# Designing an antibody against a phosphotransferase EIIB protein

The target is an EIIB component of the phosphotransferase system from Actinomycetaceae, possibly a single domain of it. Its site combines helices, strands and loops, with charged side chains beside small nonpolar patches.

Target sequence: METAQELIEALGGRENIVDIEPCLMRIRVEVRTQRAVAENGLRLPEILAVVRSGAYVQLVAGLKTEEIAADMKSRVANVPHGTRTGPVGESVSA

Starting antibody Fv: VH: QVQLKESGPGLVAPSQSLSITCTVSGFSLTEYGINWVRQPPEKGLEWLGMIWPAGNTDYNSALKSRLSITKDNSKSQVFLKMNSLQTDDTARYYCAMMAPTRDGDYWGQGTLVTVSA VL: NIMMTQSPSSLAVSAGEKVTMSCKSSQSLLFSGSKKNSLAWYQQKPGQSPKLLIYWASNRASGVPDRFTGSGSGTDFTLTINSVQTEDLAVYYCHQFFDGDTFGGGTKLEIK

Co-folded model of the target and the binder:
């Protein structure tokens, strides 16, 4: 699970990630800009190769492709650390 | 809880430099980028630039020669420096985490900077 | 830079009326792979910081009432408020994040 978090950070965080799509043995990530991508951070044990072209970063993950992509999607969709519900600056206690 | 707070000088003389610190809490600067946006009195929003989680920066091309954004991840601080201020740089300066997600929008209250002789 | 043009610059309506406002970009904001448009709408009430209403052109942010609807694609985008409430008094900004970042000039909404 830390693999998904590290990949998201190296891709430039959720602000840079337009879309995440698992395709065969690759995680295809569409990004806003390649300038925000830190390629050295993408070179994790589960990532066999990194291919960058145009607006895409493709991460060859083999059999773990679906698992890692699903975790990445979940983390990109979730709220930041901390407790926030509703409008900006509002905090809701239990 | 996510918070951002700007701290700046208030009043600056023309031709001097502006330095503003954005202190964040509730999230890591290694996970989220930070944007700087200003708003002159009675006018609209103007994006100034941002710093990405990995430390790379992007700037508004019209202002790029006068801007520098840096950060210290361990202190949870982002720094805006703007050189060669003129009176039309008078504005409220915001730092913001502007992720395009359901809950990704957090802004500071902004700090007013007045450029006056 | 991508230019963003909002219209009208201001409007006034009665509570309960339907409002539409326009945002146009000088080039397409559509990412061809995902078909997502890099367009957000922000609301700024008097004396407050801006707040995200709509992201990816049509998705409502958390806590945003469903009377707010974003639509459009490519270069032409619309924010609609189906039945305006008095608390909707604000300036509304569109924001492109396709290449760099640009805010539109804003549409000021007043309630009669």

All structures and outcomes here are computed predictions, untested by experiment. Numbering is sequential along each chain. Antibody residues are marked heavy or light, and each candidate is compared with the baseline, the best design so far.

## The heavy-chain loops

Problem: Heavy Gly33 hydrogen-bonds through its backbone to target Glu15, heavy Trp52 packs against target Glu15, Asn16, Thr33 and Ala36, and heavy Asn56 bonds to the target Arg35 backbone. What do G33A, W52L and N56K do together?

Solution: Predicted affinity falls. Heavy Ala33 and Lys56 keep their bonds and add packing, but heavy Leu52 reaches only target Ala36. The pose shifts, breaking the heavy Asp58 salt bridge to target Arg35. Losing the aromatic ring may contribute, though no substitution is isolated.

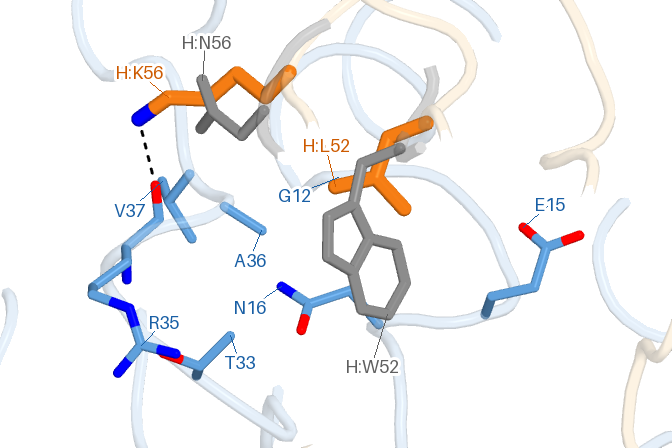
Heavy W52L and N56K near target Glu15, Arg35 and Ala36, with old side chains gray, new ones orange and target residues blue. Dashes in these pictures mark polar contacts in a single prediction; the text counts only contacts that most of the models share.

Problem: Heavy Tyr32 rests against target Arg14 and Pro80. How does Y32L fare?

Solution: It underperforms in silico by a wide margin, and no reliable pose emerges. A flat ring probably suits arginine and proline better than branched leucine does.

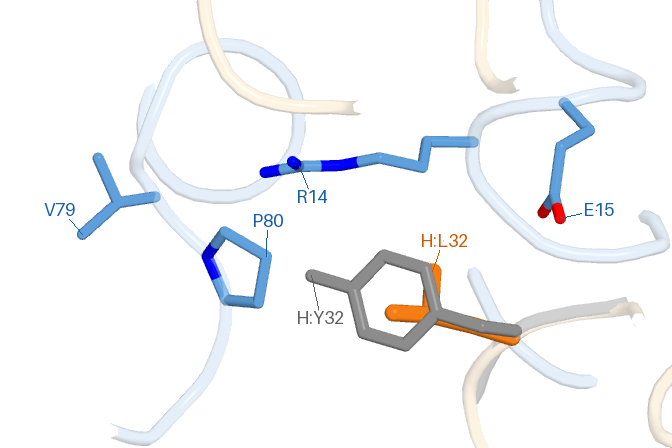
Heavy Y32L, overlaid on the baseline pose, near target Arg14 and Pro80.

Problem: Heavy Asp58 forms a salt bridge with target Arg35. What follows from D58K?

Solution: The predicted loss is large, and the complex cannot be placed with confidence. Reversing the charge likely turns attraction into repulsion.

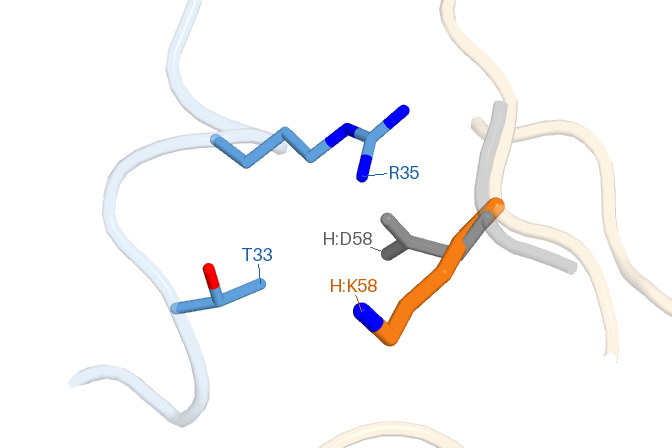
Heavy D58K near target Thr33 and Arg35.

Problem: Heavy Arg102 has no consistent contact with the target. What does R102I do?

Solution: Predicted affinity is about the same, so the baseline stands. Isoleucine finds no lasting partner either, although heavy Thr101 loses its hydrogen bond to target Arg14.

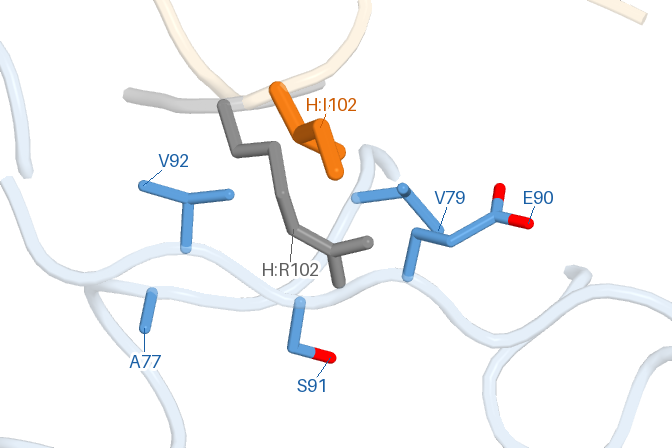
Heavy R102I near target Ala77 and Val79.

## The heavy and light CDR1 loops and their neighbours

Problem: Heavy Glu31 hydrogen-bonds to target Gln5 and His81 and lies against the like-charged Glu9. Light Gly33 makes backbone bonds to target Glu30 and Tyr56, and light Phe97 bonds to and packs on target Arg32. How does heavy E31Y with light G33L and F97I compare?

Solution: It is predicted to bind more weakly. Heavy Tyr31 removes the charge conflict but loses target His81. Light Leu33 adds packing on target Arg28, Glu30 and Tyr56, and light Ile97 keeps target Arg32. These mixed changes do not clearly explain the loss.

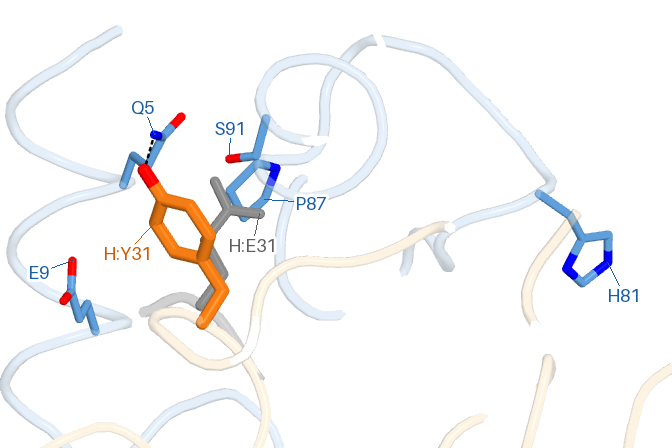
Heavy E31Y near target Gln5, Glu9 and His81.

Problem: Heavy Tyr32 touches target Arg14 and Pro80, heavy Pro53 touches target Gly12, and light Phe31 covers target Val18, Glu30 and Arg32. What happens with heavy Y32L and P53R plus light F31L?

Solution: Predicted affinity is far lower, with no dependable pose. Y32L does similar damage alone, so little can be learned about the other two.

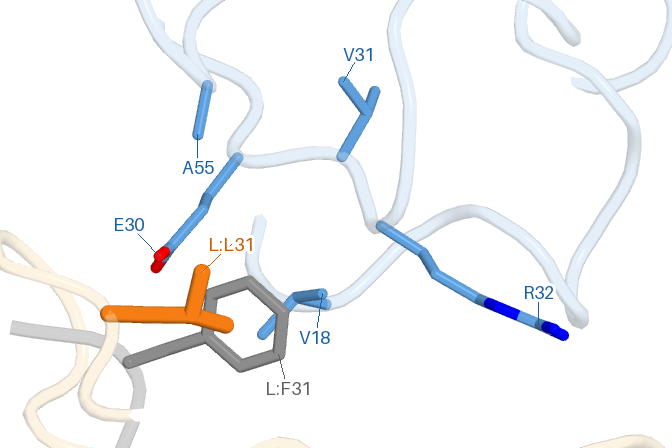
Light F31L near target Val18, Glu30 and Arg32.

Problem: Heavy Gly33 meets target Glu15 through its backbone. What does G33A do alone?

Solution: It outperforms in silico and becomes the baseline. Alanine keeps the bond and packs against target Glu15, while heavy Thr101 loses target Arg14 and heavy Tyr106 loses target Pro80. The methyl group may fill a gap or steady the loop. The first candidate's loss therefore probably involves W52L, N56K or both.

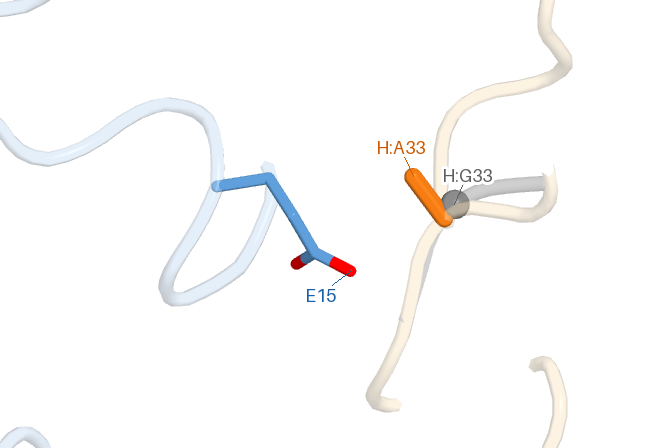
Heavy G33A beside target Glu15.

Problem: Heavy Gly26 grazes target Pro80, heavy Ala54 grazes target Ala38, and light Gly33 makes a backbone bond to target Glu30. What comes of heavy G26S and A54G with light G33S?

Solution: Predicted affinity falls sharply, leaving no trustworthy pose. The old contacts say little about why. Adding or removing glycine changes the backbone shapes available, so a loop may be disturbed.

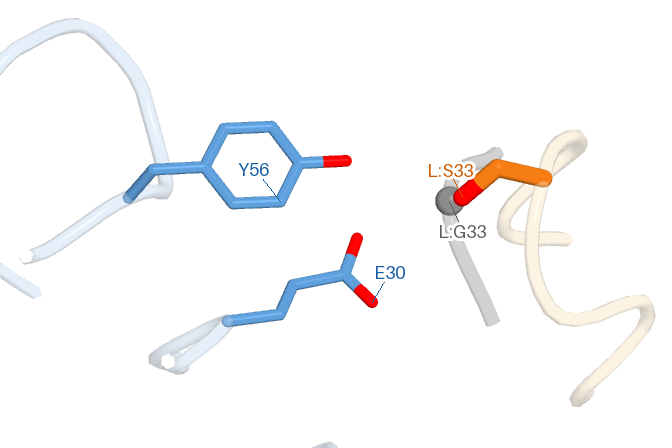
Light G33S, overlaid on the baseline pose, near target Glu30 and Tyr56.

Problem: Heavy Asn56 bonds to the target Arg35 backbone, heavy Pro100 brushes target Arg14 and Glu15, and light Phe31 packs on target Val18, Glu30 and Arg32. How do heavy N56Y and P100L with light F31R perform?

Solution: The result is a predicted loss. Light Arg31 keeps target Val18, pairs with target Glu30 and bonds to the target Val31 backbone. However, heavy Tyr56 trades its hydrogen bond for packing on target Ala36, and heavy Leu100 only skims target Arg32. The lost bond or a looser loop could outweigh the new salt bridge.

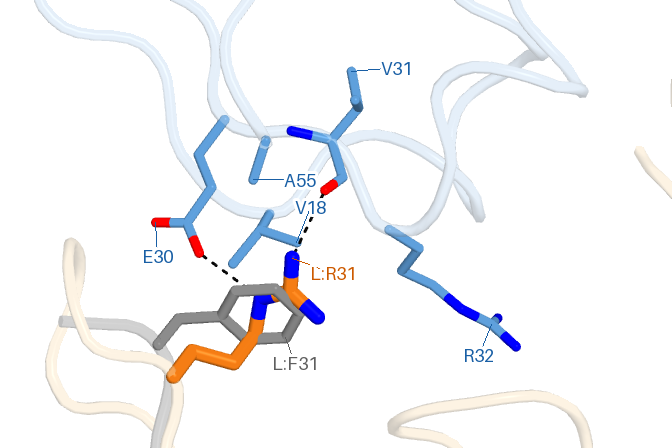
Light F31R near target Val18, Glu30 and Val31.

## Around the target's Gly12–Val18 stretch

Problem: Heavy Trp52 packs on target Glu15, Asn16, Thr33 and Ala36, and heavy Thr101 just reaches target Val76. Light Phe31 lies on target Val18, Glu30 and Arg32. What do heavy W52F and T101M with light F31R do?

Solution: Predicted affinity rises, and all three join heavy Ala33 in the baseline. In a shifted pose, heavy Phe52 packs on target Gly12 and Ala36, while heavy Met101 lies along target Glu15, Asn16 and Val18. Light Arg31 again pairs with target Glu30 and bonds to the Val31 backbone. Heavy Glu31 also leaves target Glu9. Better packing and charge matching are plausible causes, but this candidate cannot apportion credit.

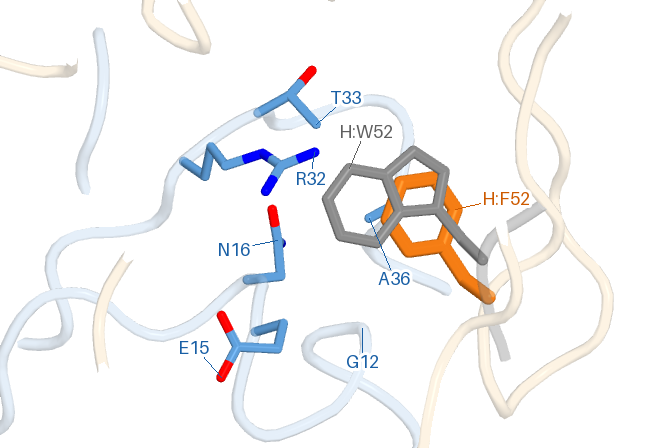
Heavy W52F near target Gly12, Glu15 and Ala36.

Problem: Heavy Phe52 packs on target Gly12 and Ala36, and heavy Pro53 on target Glu9, Gly12 and Gly13. Light Arg31 engages target Val18, Glu30 and Val31. What about heavy F52L and P53A with light R31I?

Solution: This candidate is predicted to bind much more weakly, and its pose is uncertain. An aromatic ring, a rigid proline and a salt bridge disappear together, and any of them could matter.

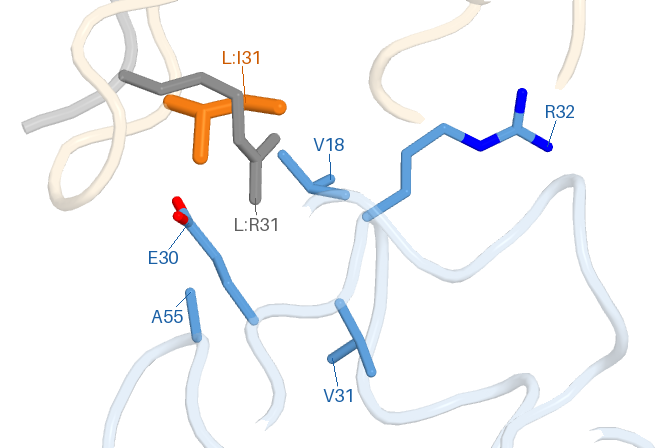
Light R31I near target Val18, Glu30 and Val31.

## The rim of the interface

Problem: Light Ser62 makes only glancing contact with target Arg84. How does S62F compare?

Solution: Predicted affinity is lower. The ring finds no steady partner, while heavy Val2 loses target Pro80 and heavy Met101 loses target Asn16. Bulk at this edge seems to offer nothing, though the route to those other changes is unclear.

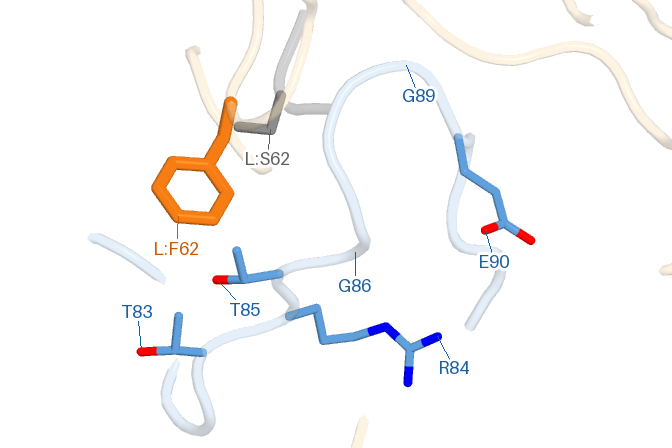
Light S62F near target Thr83 and Arg84.

## Heavy CDR2 and CDR3

Problem: Heavy Met101 packs on target Glu15, Asn16 and Val18. What does the reversion M101T do?

Solution: It underperforms in silico. Threonine only brushes target Arg14, the pose moves, and heavy Arg102 loses the bonds it makes in this baseline to the target Arg14 and Ile17 backbones. This isolates a contribution from methionine, whose long, flexible side chain probably anchors the loop.

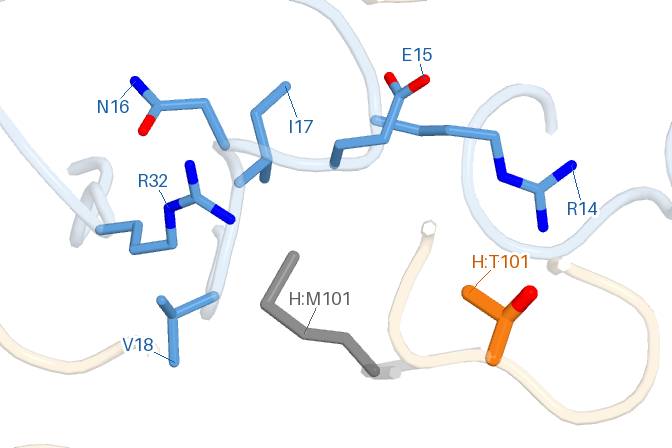
Heavy M101T near target Glu15, Asn16 and Val18.

Problem: Heavy Asn56 bonds to the backbones of target Arg35 and Val37 and packs on Ala36. What is the effect of N56D?

Solution: Predicted affinity falls. Aspartate hardly touches target Arg35 or Ala36, and light Asp99 loses its salt bridge to target Arg35. Asparagine's amide can donate hydrogen bonds to backbone carbonyls, which a carboxylate cannot, and this likely explains the difference.

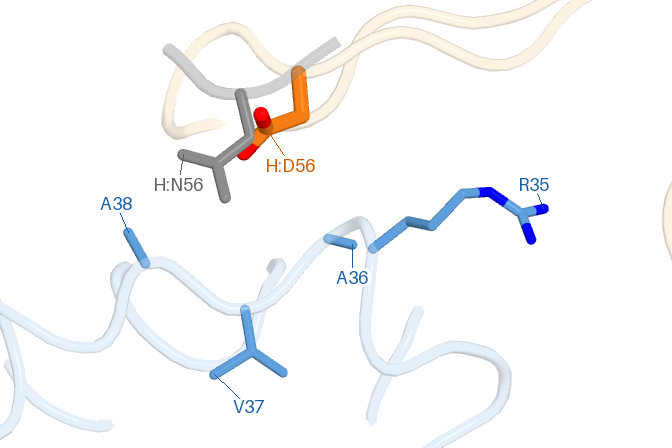
Heavy N56D near target Arg35, Ala36 and Val37.

Problem: Heavy Asp103 has no persistent target contact in this baseline. What does D103S do?

Solution: Predicted affinity is essentially unchanged, and the baseline stays. Serine makes no steady contact either, consistent with a position outside the interface.

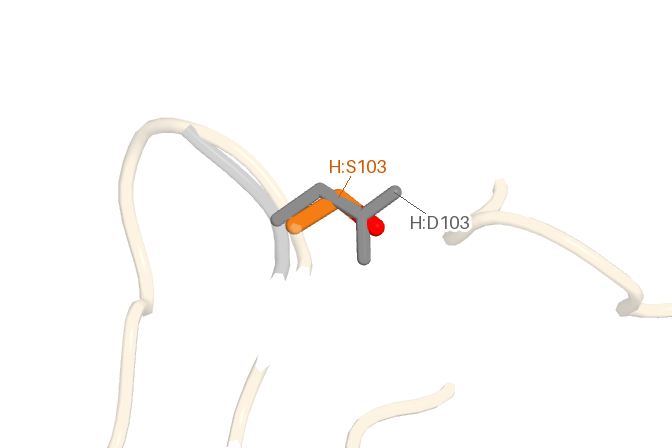
Heavy D103S, with the baseline overlaid on the candidate's pose and no target residue close enough to draw.

## What the target wants

The best design carries heavy G33A, W52F and T101M with light F31R. It is predicted to bind far more tightly than the start, with a confidently modelled interface.

Final antibody Fv: VH: QVQLKESGPGLVAPSQSLSITCTVSGFSLTEYAINWVRQPPEKGLEWLGMIFPAGNTDYNSALKSRLSITKDNSKSQVFLKMNSLQTDDTARYYCAMMAPMRDGDYWGQGTLVTVSA VL: NIMMTQSPSSLAVSAGEKVTMSCKSSQSLLRSGSKKNSLAWYQQKPGQSPKLLIYWASNRASGVPDRFTGSGSGTDFTLTINSVQTEDLAVYYCHQFFDGDTFGGGTKLEIK

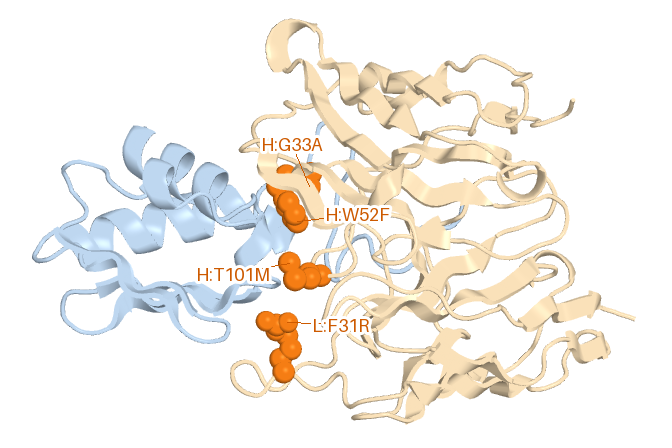
The final complex, with the target pale blue, the antibody pale orange and side chains that differ from the start as orange spheres.

The predictions favor an aromatic ring at heavy 32 against target Arg14 and Pro80, alanine over glycine at heavy 33, and methionine at heavy 101 along target Glu15, Asn16 and Val18. Near target Arg35, they favor an acid at heavy 58 and a neutral amide at heavy 56 to meet the backbone.

Phenylalanine at heavy 52 and proline at heavy 53, packed over target Gly12, also belong to the favored design, as does arginine at light 31 facing target Glu30, but none is tested alone. Light Asp99 and Asp101 complete the modelled charge pairing with target Arg35 and Arg32 respectively.

The predictions disfavor leucine at heavy 32, lysine at heavy 58, aspartate at heavy 56 and a bulky ring at light 62. Heavy 103 appears tolerant, whereas the tolerance at heavy 102 is seen only before that residue engages the target, so it may not carry over.